Scientist: The target is a xanthine and CO dehydrogenases maturation factor of the XdhC/CoxF family, from Paracoccaceae.

Target sequence: MVVFGEGPEADGFAMLAAAAGYPVARPDRARPEEIDPRSAVVLFFHDHERELDILTAALDSDAFWIGAQGSRTAHARRCEGLQDRGVAKPAIDRVRGPIGLIPGTRDPRVLSISVLAEIIEAAR

Starting nanobody, numbered sequentially along the chain: QVQLQESGGGLVQPGGSLRLSCAASGSIRLILRMGWYRQTPGNQRELVATIPITGRTEYADSLKGRFTISRENAENTVYLQMNSLKPEDTAIYYCKYRIRIAPPDVEDYWGQGTQVTVSS

This is the structural model for those sequences.
Amino acid sequence: MVVFGEGPEADGFAMLAAAAGYPVARPDRARPEEIDPRSAVVLFFHDHERELDILTAALDSDAFWIGAQGSRTAHARRCEGLQDRGVAKPAIDRVRGPIGLIPGTRDPRVLSISVLAEIIEAAR
Amino acid sequence: QVQLQESGGGLVQPGGSLRLSCAASGSIRLILRMGWYRQTPGNQRELVATIPITGRTEYADSLKGRFTISRENAENTVYLQMNSLKPEDTAIYYCKYRIRIAPPDVEDYWGQGTQVTVSS
Repeated sequence: MVVFGEGPEADGFAMLAAAAGYPVARPDRARPEEIDPRSAVVLFFHDHERELDILTAALDSDAFWIGAQGSRTAHARRCEGLQDRGVAKPAIDRVRGPIGLIPGTRDPRVLSISVLAEIIEAAR
Repeated sequence: QVQLQESGGGLVQPGGSLRLSCAASGSIRLILRMGWYRQTPGNQRELVATIPITGRTEYADSLKGRFTISRENAENTVYLQMNSLKPEDTAIYYCKYRIRIAPPDVEDYWGQGTQVTVSS
């Protein structure tokens, strides 16, 4: 798991994934050559510019799952931001959002379980 | 099963142009990256150009400006436009696709190679 962001959502997800036995990295930037095909990339960010920089780089990687926390409206705005940066539509379509199998949760612990389950399902 | 079909190579005079193409067919879930490489006898294959799914092309430094990589998403085809060809460009050109057939794994597929010869 490659986890980006700061705060209770990012920390909680990283702890849960590690407890479940997954390798967890929390780099400060996405380096696509260091993100392998068996990696999932998860963003828990509130800073739009840093989020788009990380997504743009992550979309050049082989990661099997790339997702970012946010509402449907935030996801739509995110996709527009990627398009404005010149990212091709097939790459933009790789970005999952809203993330997690359980819709509409506010609880960071429920979100962490919901997102981890989605990632595990995607690897099957 | 994925198959790559290259075309467009041949013999050309210095200063001339060629357009290489490579079409992918078969069971393809996601094409992550397409590219062109070239090889002369006794040497390793060297990068010419790549185009990732994001569309942010990369070129070998010495070739920038003369060669242009592009892709046709609807037909899973990558092109290499080669202009101002020099005898040093003589090589076998290979296309390479990086493809996800089934998550999580990816595989690299190589074309058979197409000869480009620039006669001095």

Colleague: Every structure and effect described here is computed rather than measured.

Scientist: How does T54→D in the binder's CDR2 alter the interaction?

Colleague: The predicted interaction is greatly diminished. T54 nestles against the target's L59, D60, V87 and A91, hydrogen bonds to D60 and pairs backbone to backbone with A88. The mutant has no reliable pose. Aspartate probably suits this spot poorly, putting a negative charge beside both an acid and nonpolar side chains.

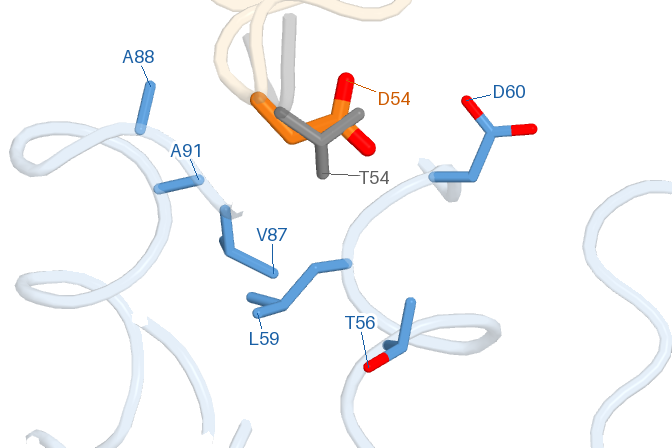
T54→D near target L59, D60, V87, A88 and A91, with the old side chain gray, the new one orange and target residues blue. These views use one predicted model apiece and draw its polar contacts as dashes; the text follows the consensus of the predictions, so the two can differ.

Scientist: Does R98→I in CDR3 favour or disfavour binding?

Colleague: It strongly disfavours predicted binding. R98 forms a salt bridge with D62 in a target loop. Isoleucine cannot pair with that charge, which may be why no convincing complex emerges.

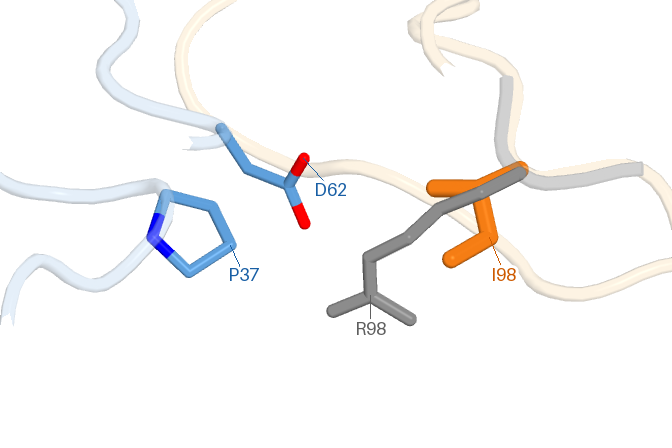
R98→I beside target P37 and D62.

Scientist: True or false: L30→I in CDR1 would outperform the best design so far.

Colleague: False, the two are predicted to roughly tie. Both side chains rest against R94 on a target helix, so either branched hydrocarbon seems adequate here. We keep leucine.

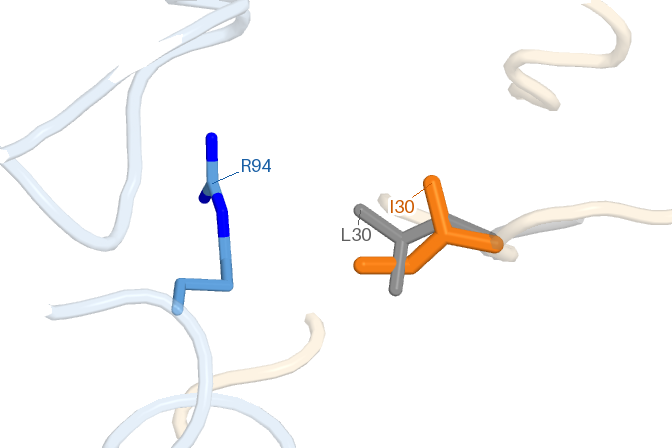
L30→I beside target R94.

Scientist: Is R100→H + V106→N, both in CDR3, better, worse or a tie?

Colleague: Far worse, by prediction, with no dependable pose. R100 hydrogen bonds to the backbone of target D62 and A63 and lies against F64, while V106 touches P37 and D62. Histidine shortens one side chain and asparagine makes the other polar, but this mutant cannot separate their effects.

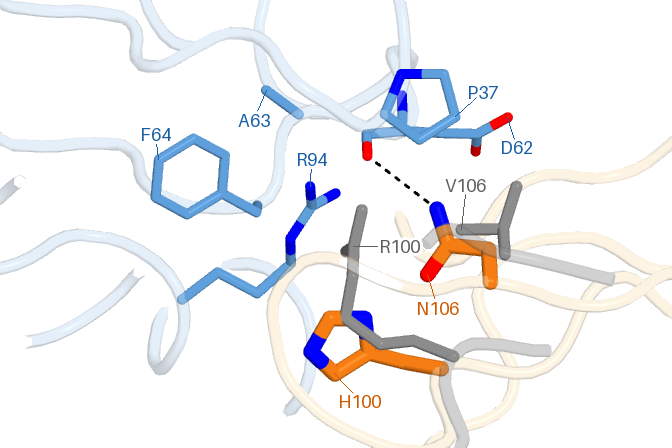
R100→H + V106→N near target P37, D62, A63, F64 and R94.

Scientist: Is R33→Q + T54→A a poorer binder than the best design so far?

Colleague: Yes, it is expected to be much poorer. R33, in CDR1, only grazes target D60, whereas T54 is closely engaged. Alanine lacks threonine's hydroxyl for bonding to D60, and glutamine removes a positive charge near that acid. Either could explain why the binding mode becomes uncertain.

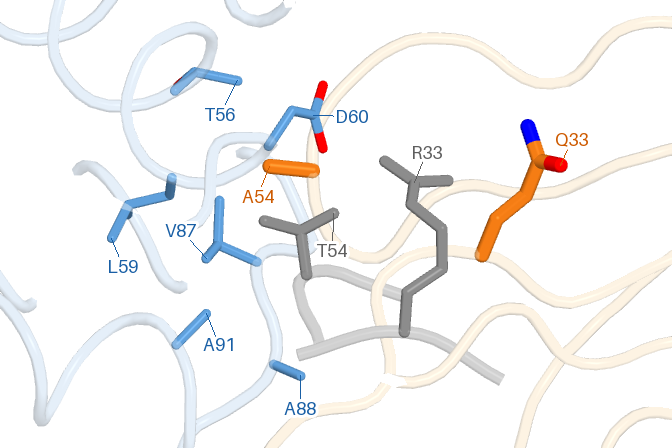
R33→Q + T54→A near target L59, D60, V87, A88 and A91.

Scientist: What does R100→S do to the interaction?

Colleague: It sharply diminishes the modelled interaction and leaves no trustworthy pose. Serine can donate a hydrogen bond, but is probably too short to reach the target's D62 and A63 backbone or cover F64 as arginine does.

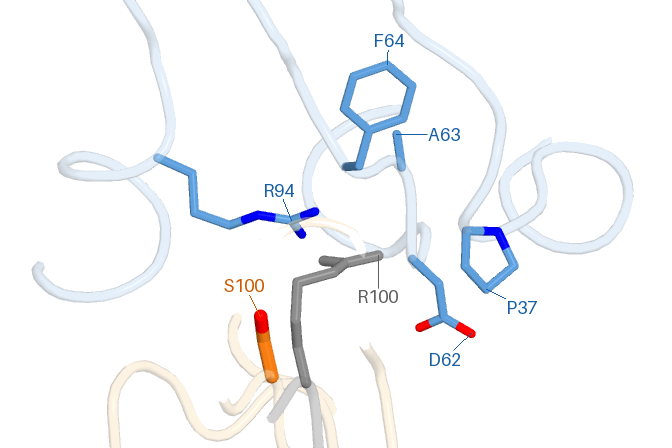
R100→S near target D62, A63 and F64.

Scientist: And does R100→K favour binding or disfavour it?

Colleague: It heavily disfavours binding in the prediction, again without a settled pose. Lysine keeps the charge, so charge alone seems insufficient. Arginine's flat guanidinium group can donate hydrogen bonds in several directions, which may suit the target's D62 and A63 backbone better than a single amino group.

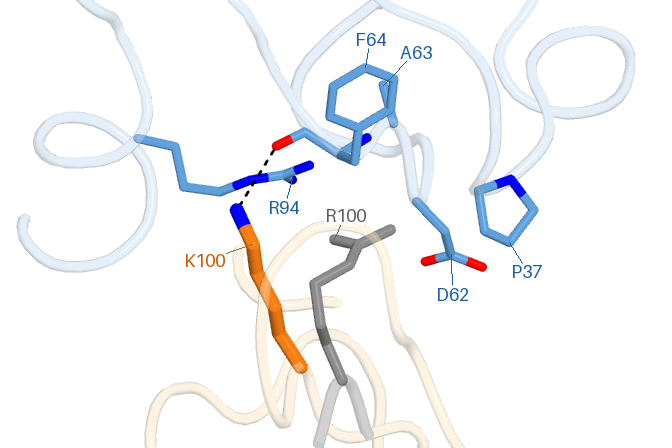
R100→K near target D62, A63 and F64.

Scientist: Would P104→L in CDR3 outperform the best design so far?

Colleague: Yes, it is predicted to. Leucine keeps proline's contacts with target R38 and F64 and also reaches A123. The binder's neighbouring P103 now meets target A123 and R124, and its R100 no longer sits close to the like charge of target R94. A longer nonpolar side chain plausibly covers this patch more fully. We carry L104 forward.

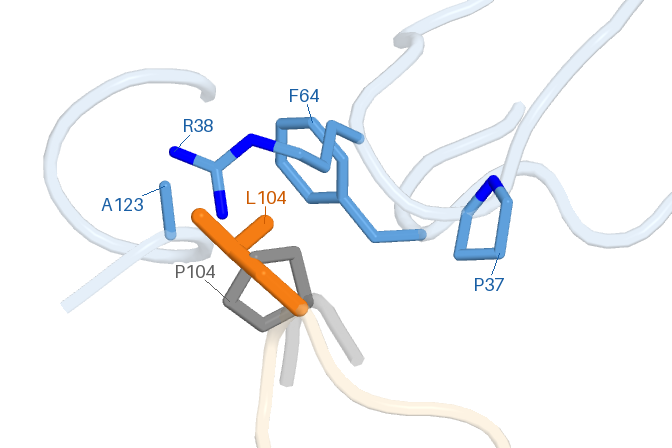
P104→L near target R38, F64 and A123.

Scientist: Better, worse or tie for P52→F + R56→Y, both in CDR2?

Colleague: Better, as computed. F52 lies against target D60 as proline did, while Y56 gives up arginine's contact with target T56 and only brushes D60. The gains appear elsewhere in the binder: R33 hydrogen bonds to the D60 backbone and forms a salt bridge with target D62, and T54 adds a backbone hydrogen bond to D60. The pair may help the loops settle, though neither substitution can be credited alone. Both stay, alongside L104.

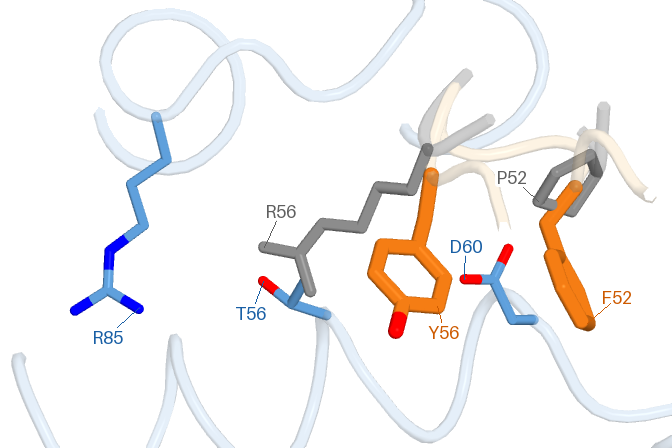
P52→F + R56→Y near target T56, D60 and R85.

Scientist: Does L32→D in CDR1 + L104→K make a poorer binder?

Colleague: Yes, a far poorer one is predicted, and it cannot be placed with confidence. L32 sits against target D62, and L104 against R38, F64 and A123. Each substitution would bring a like charge to its neighbour, aspartate to D62 and lysine to R38, so either or both may be responsible.

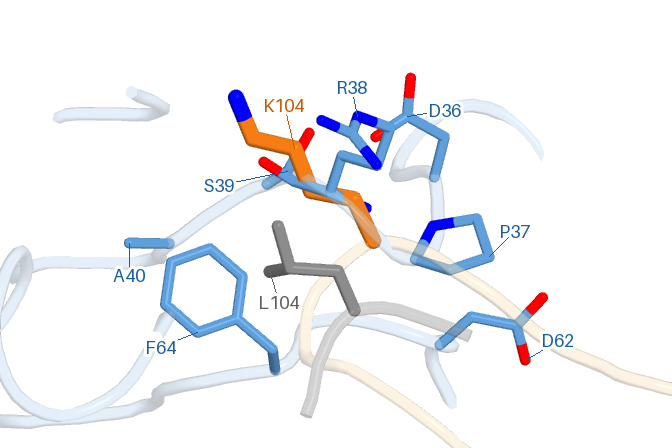
L104→K, laid onto the earlier design's pose, near target P37, R38, D62 and F64.

Scientist: How does R33→F + R100→K change the interaction?

Colleague: The computed interaction is much diminished. F33 has no lasting target contact, losing arginine's links to D60 and D62. K100 bonds to the target's D62 backbone but misses A63 and F64. The binder's V106 gains a contact with D62, while R98 no longer nestles against it and P103 leaves target R124. The thinner bonding around D62 probably matters, with each substitution's share unknown.

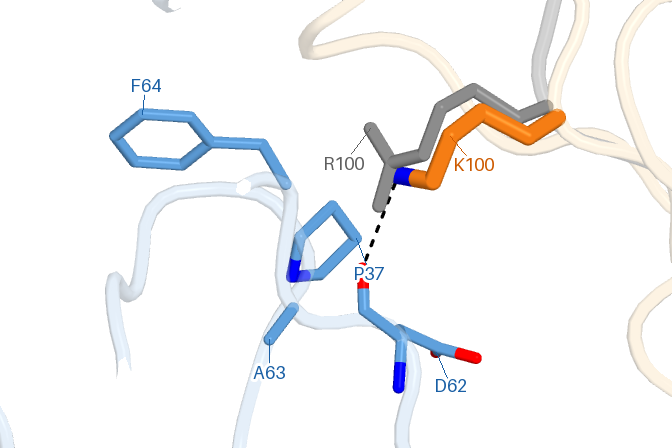
R100→K near target P37, D62, A63 and F64.

Scientist: Is binding favoured or disfavoured by L30→I + R33→K?

Colleague: Predicted binding is disfavoured. I30 drifts from target R94, and K33 holds neither the D60 backbone nor the D62 salt bridge. Since L30→I was neutral in the starting design, I suspect the loss of arginine, though the background differs and K33 is not isolated.

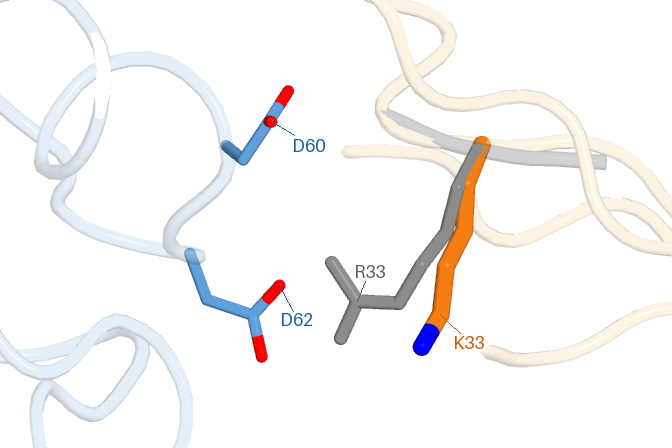
R33→K near target D60 and D62.

Scientist: True or false: F52→W + R100→E would beat the best design so far.

Colleague: False, it is expected to fall far short, with no credible pose. Glutamate cannot donate R100's hydrogen bonds and brings negative charge toward target D62. Tryptophan may also crowd target D60, where F52 rests, but the two effects are entangled.

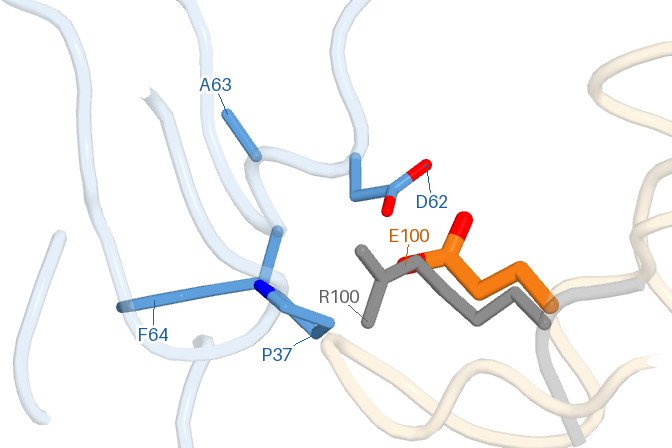
R100→E, laid onto the earlier design's pose, near target D62, A63 and F64.

Scientist: How would you tag L32→W + F52→Y: better, worse or tie?

Colleague: Much worse, according to the prediction. W32 keeps leucine's contact with target D62, adds one with S61, and hydrogen bonds to D62 and the S61 backbone. Y52 still touches target D60. However, the binder's R33 loses both its D60 hydrogen bond and its D62 salt bridge. One or both larger side chains may displace it, at a cost the new contacts do not repay.

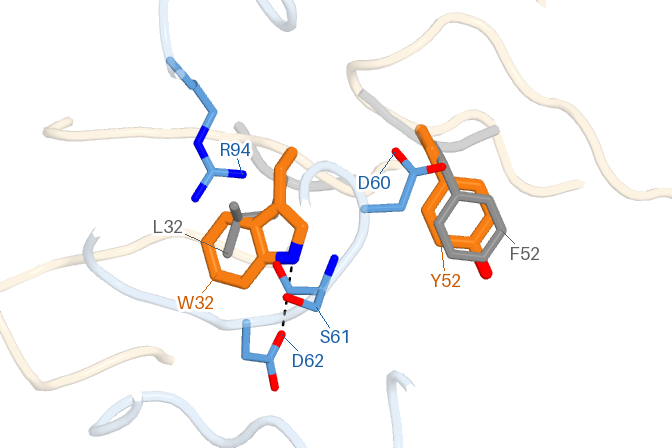
L32→W + F52→Y near target D60, S61, D62 and R94.

Scientist: Is the L30→G mutant a poorer binder?

Colleague: Yes, far poorer in the model. Glycine has no side chain to lay against target R94, and the binder's T54 also loses its backbone hydrogen bond to target D60. Extra flexibility in CDR1 could be unsettling the neighbouring loop.

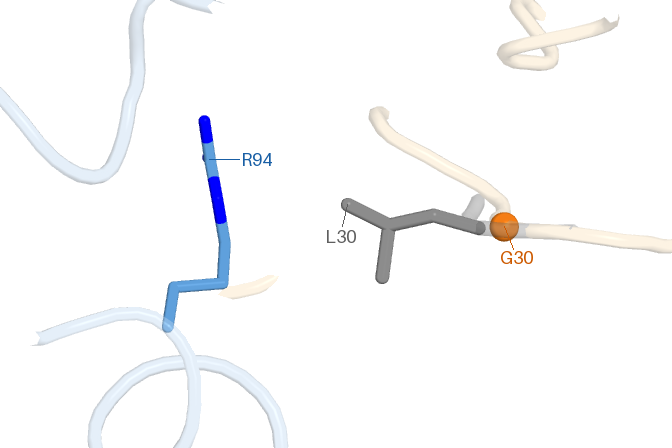
L30→G beside target R94.

Scientist: What effect does P103→S in CDR3 have on the interaction?

Colleague: The predicted interaction is essentially unaltered. Proline leans on target A123 and R124. Serine keeps the A123 contact and hydrogen bonds to the backbone of A122 and R124, apparently an even trade at the end of the target chain. Proline stays.

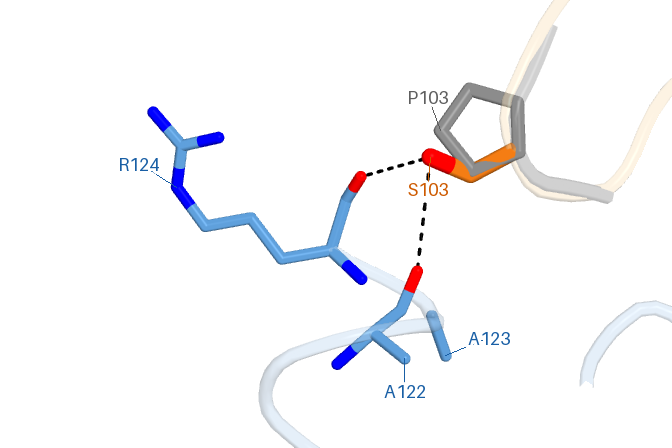
P103→S near target A122, A123 and R124.

Scientist: Does L32→R favour or disfavour binding?

Colleague: It strongly disfavours modelled binding. Arginine gives up leucine's contact with target D62 and bonds to the L59 and S61 backbone, close to the positive R94. The binder's I53 loses target P90, and T54 loses its backbone bond to D60. Repulsion and a disturbed CDR2 may outweigh the new bonds.

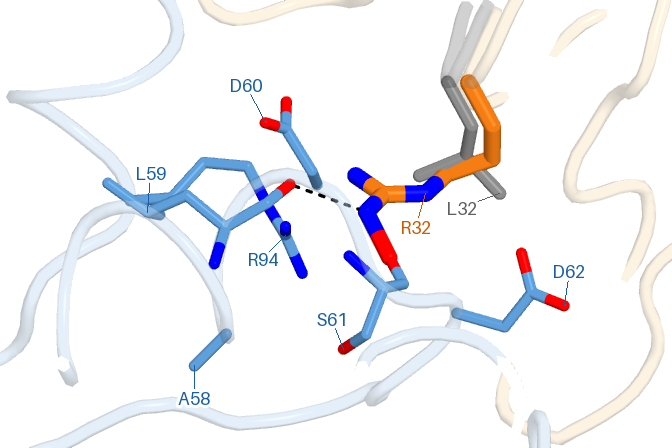
L32→R near target L59, S61, D62 and R94.

Scientist: True or false: R100→H alone would outperform the best design so far.

Colleague: False, it is predicted to underperform. Histidine preserves the bonds to the target's D62 and A63 backbone and the F64 contact, adds P37 and avoids the like charge of R94, while the binder's P103 loses target R124. These contacts do not clearly explain the decline, though losing a positive charge near D62 might contribute.

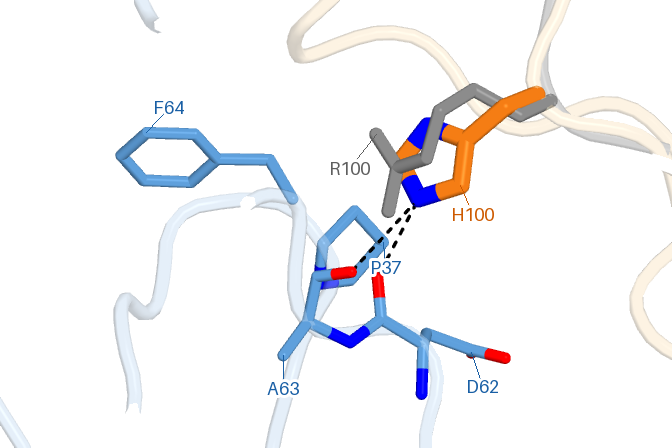
R100→H near target P37, D62, A63 and F64.

Scientist: Which design is best overall?

Colleague: The one carrying P52→F + R56→Y + P104→L. It has a confidently modelled interface and is predicted to bind far better than the start.

Its sequence is: QVQLQESGGGLVQPGGSLRLSCAASGSIRLILRMGWYRQTPGNQRELVATIFITGYTEYADSLKGRFTISRENAENTVYLQMNSLKPEDTAIYYCKYRIRIAPLDVEDYWGQGTQVTVSS

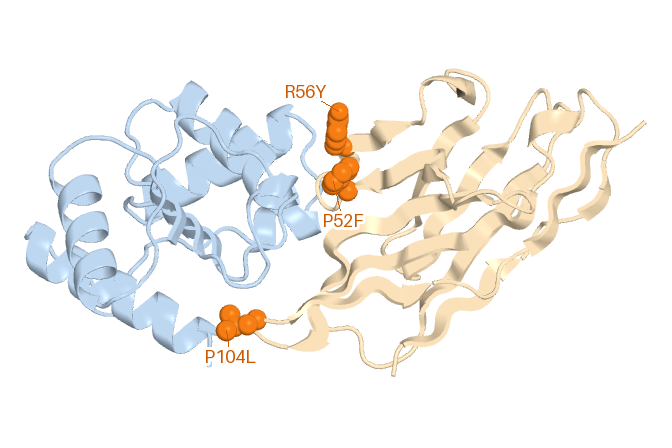
The final complex, with the target pale blue, the binder pale orange and side chains that differ from the start as orange spheres.

Scientist: So what does this target want from a binder?

Colleague: The predictions favour hydrogen bond donors and positive charge around the target's D60 to A63 stretch. That means arginines at binder positions 33 and 98 to pair with D62, arginine at 100 to grip the loop backbone, and threonine at 54 between D60 and the nonpolar L59, V87 and A91.

Around that core they favour nonpolar side chains: leucine at 104 against target R38, F64 and A123, leucine at 32 against D62, and leucine at 30 against R94, where isoleucine also serves in the starting design. F52 and Y56 are favoured as a pair, and 103 accepts proline or serine.

They argue against acids near target D60 and D62, lysine as a stand-in for arginine, glycine at binder position 30, and bulky or charged replacements at 32. Extra contacts are a poor bargain when they cost the existing bonds to D60 and D62.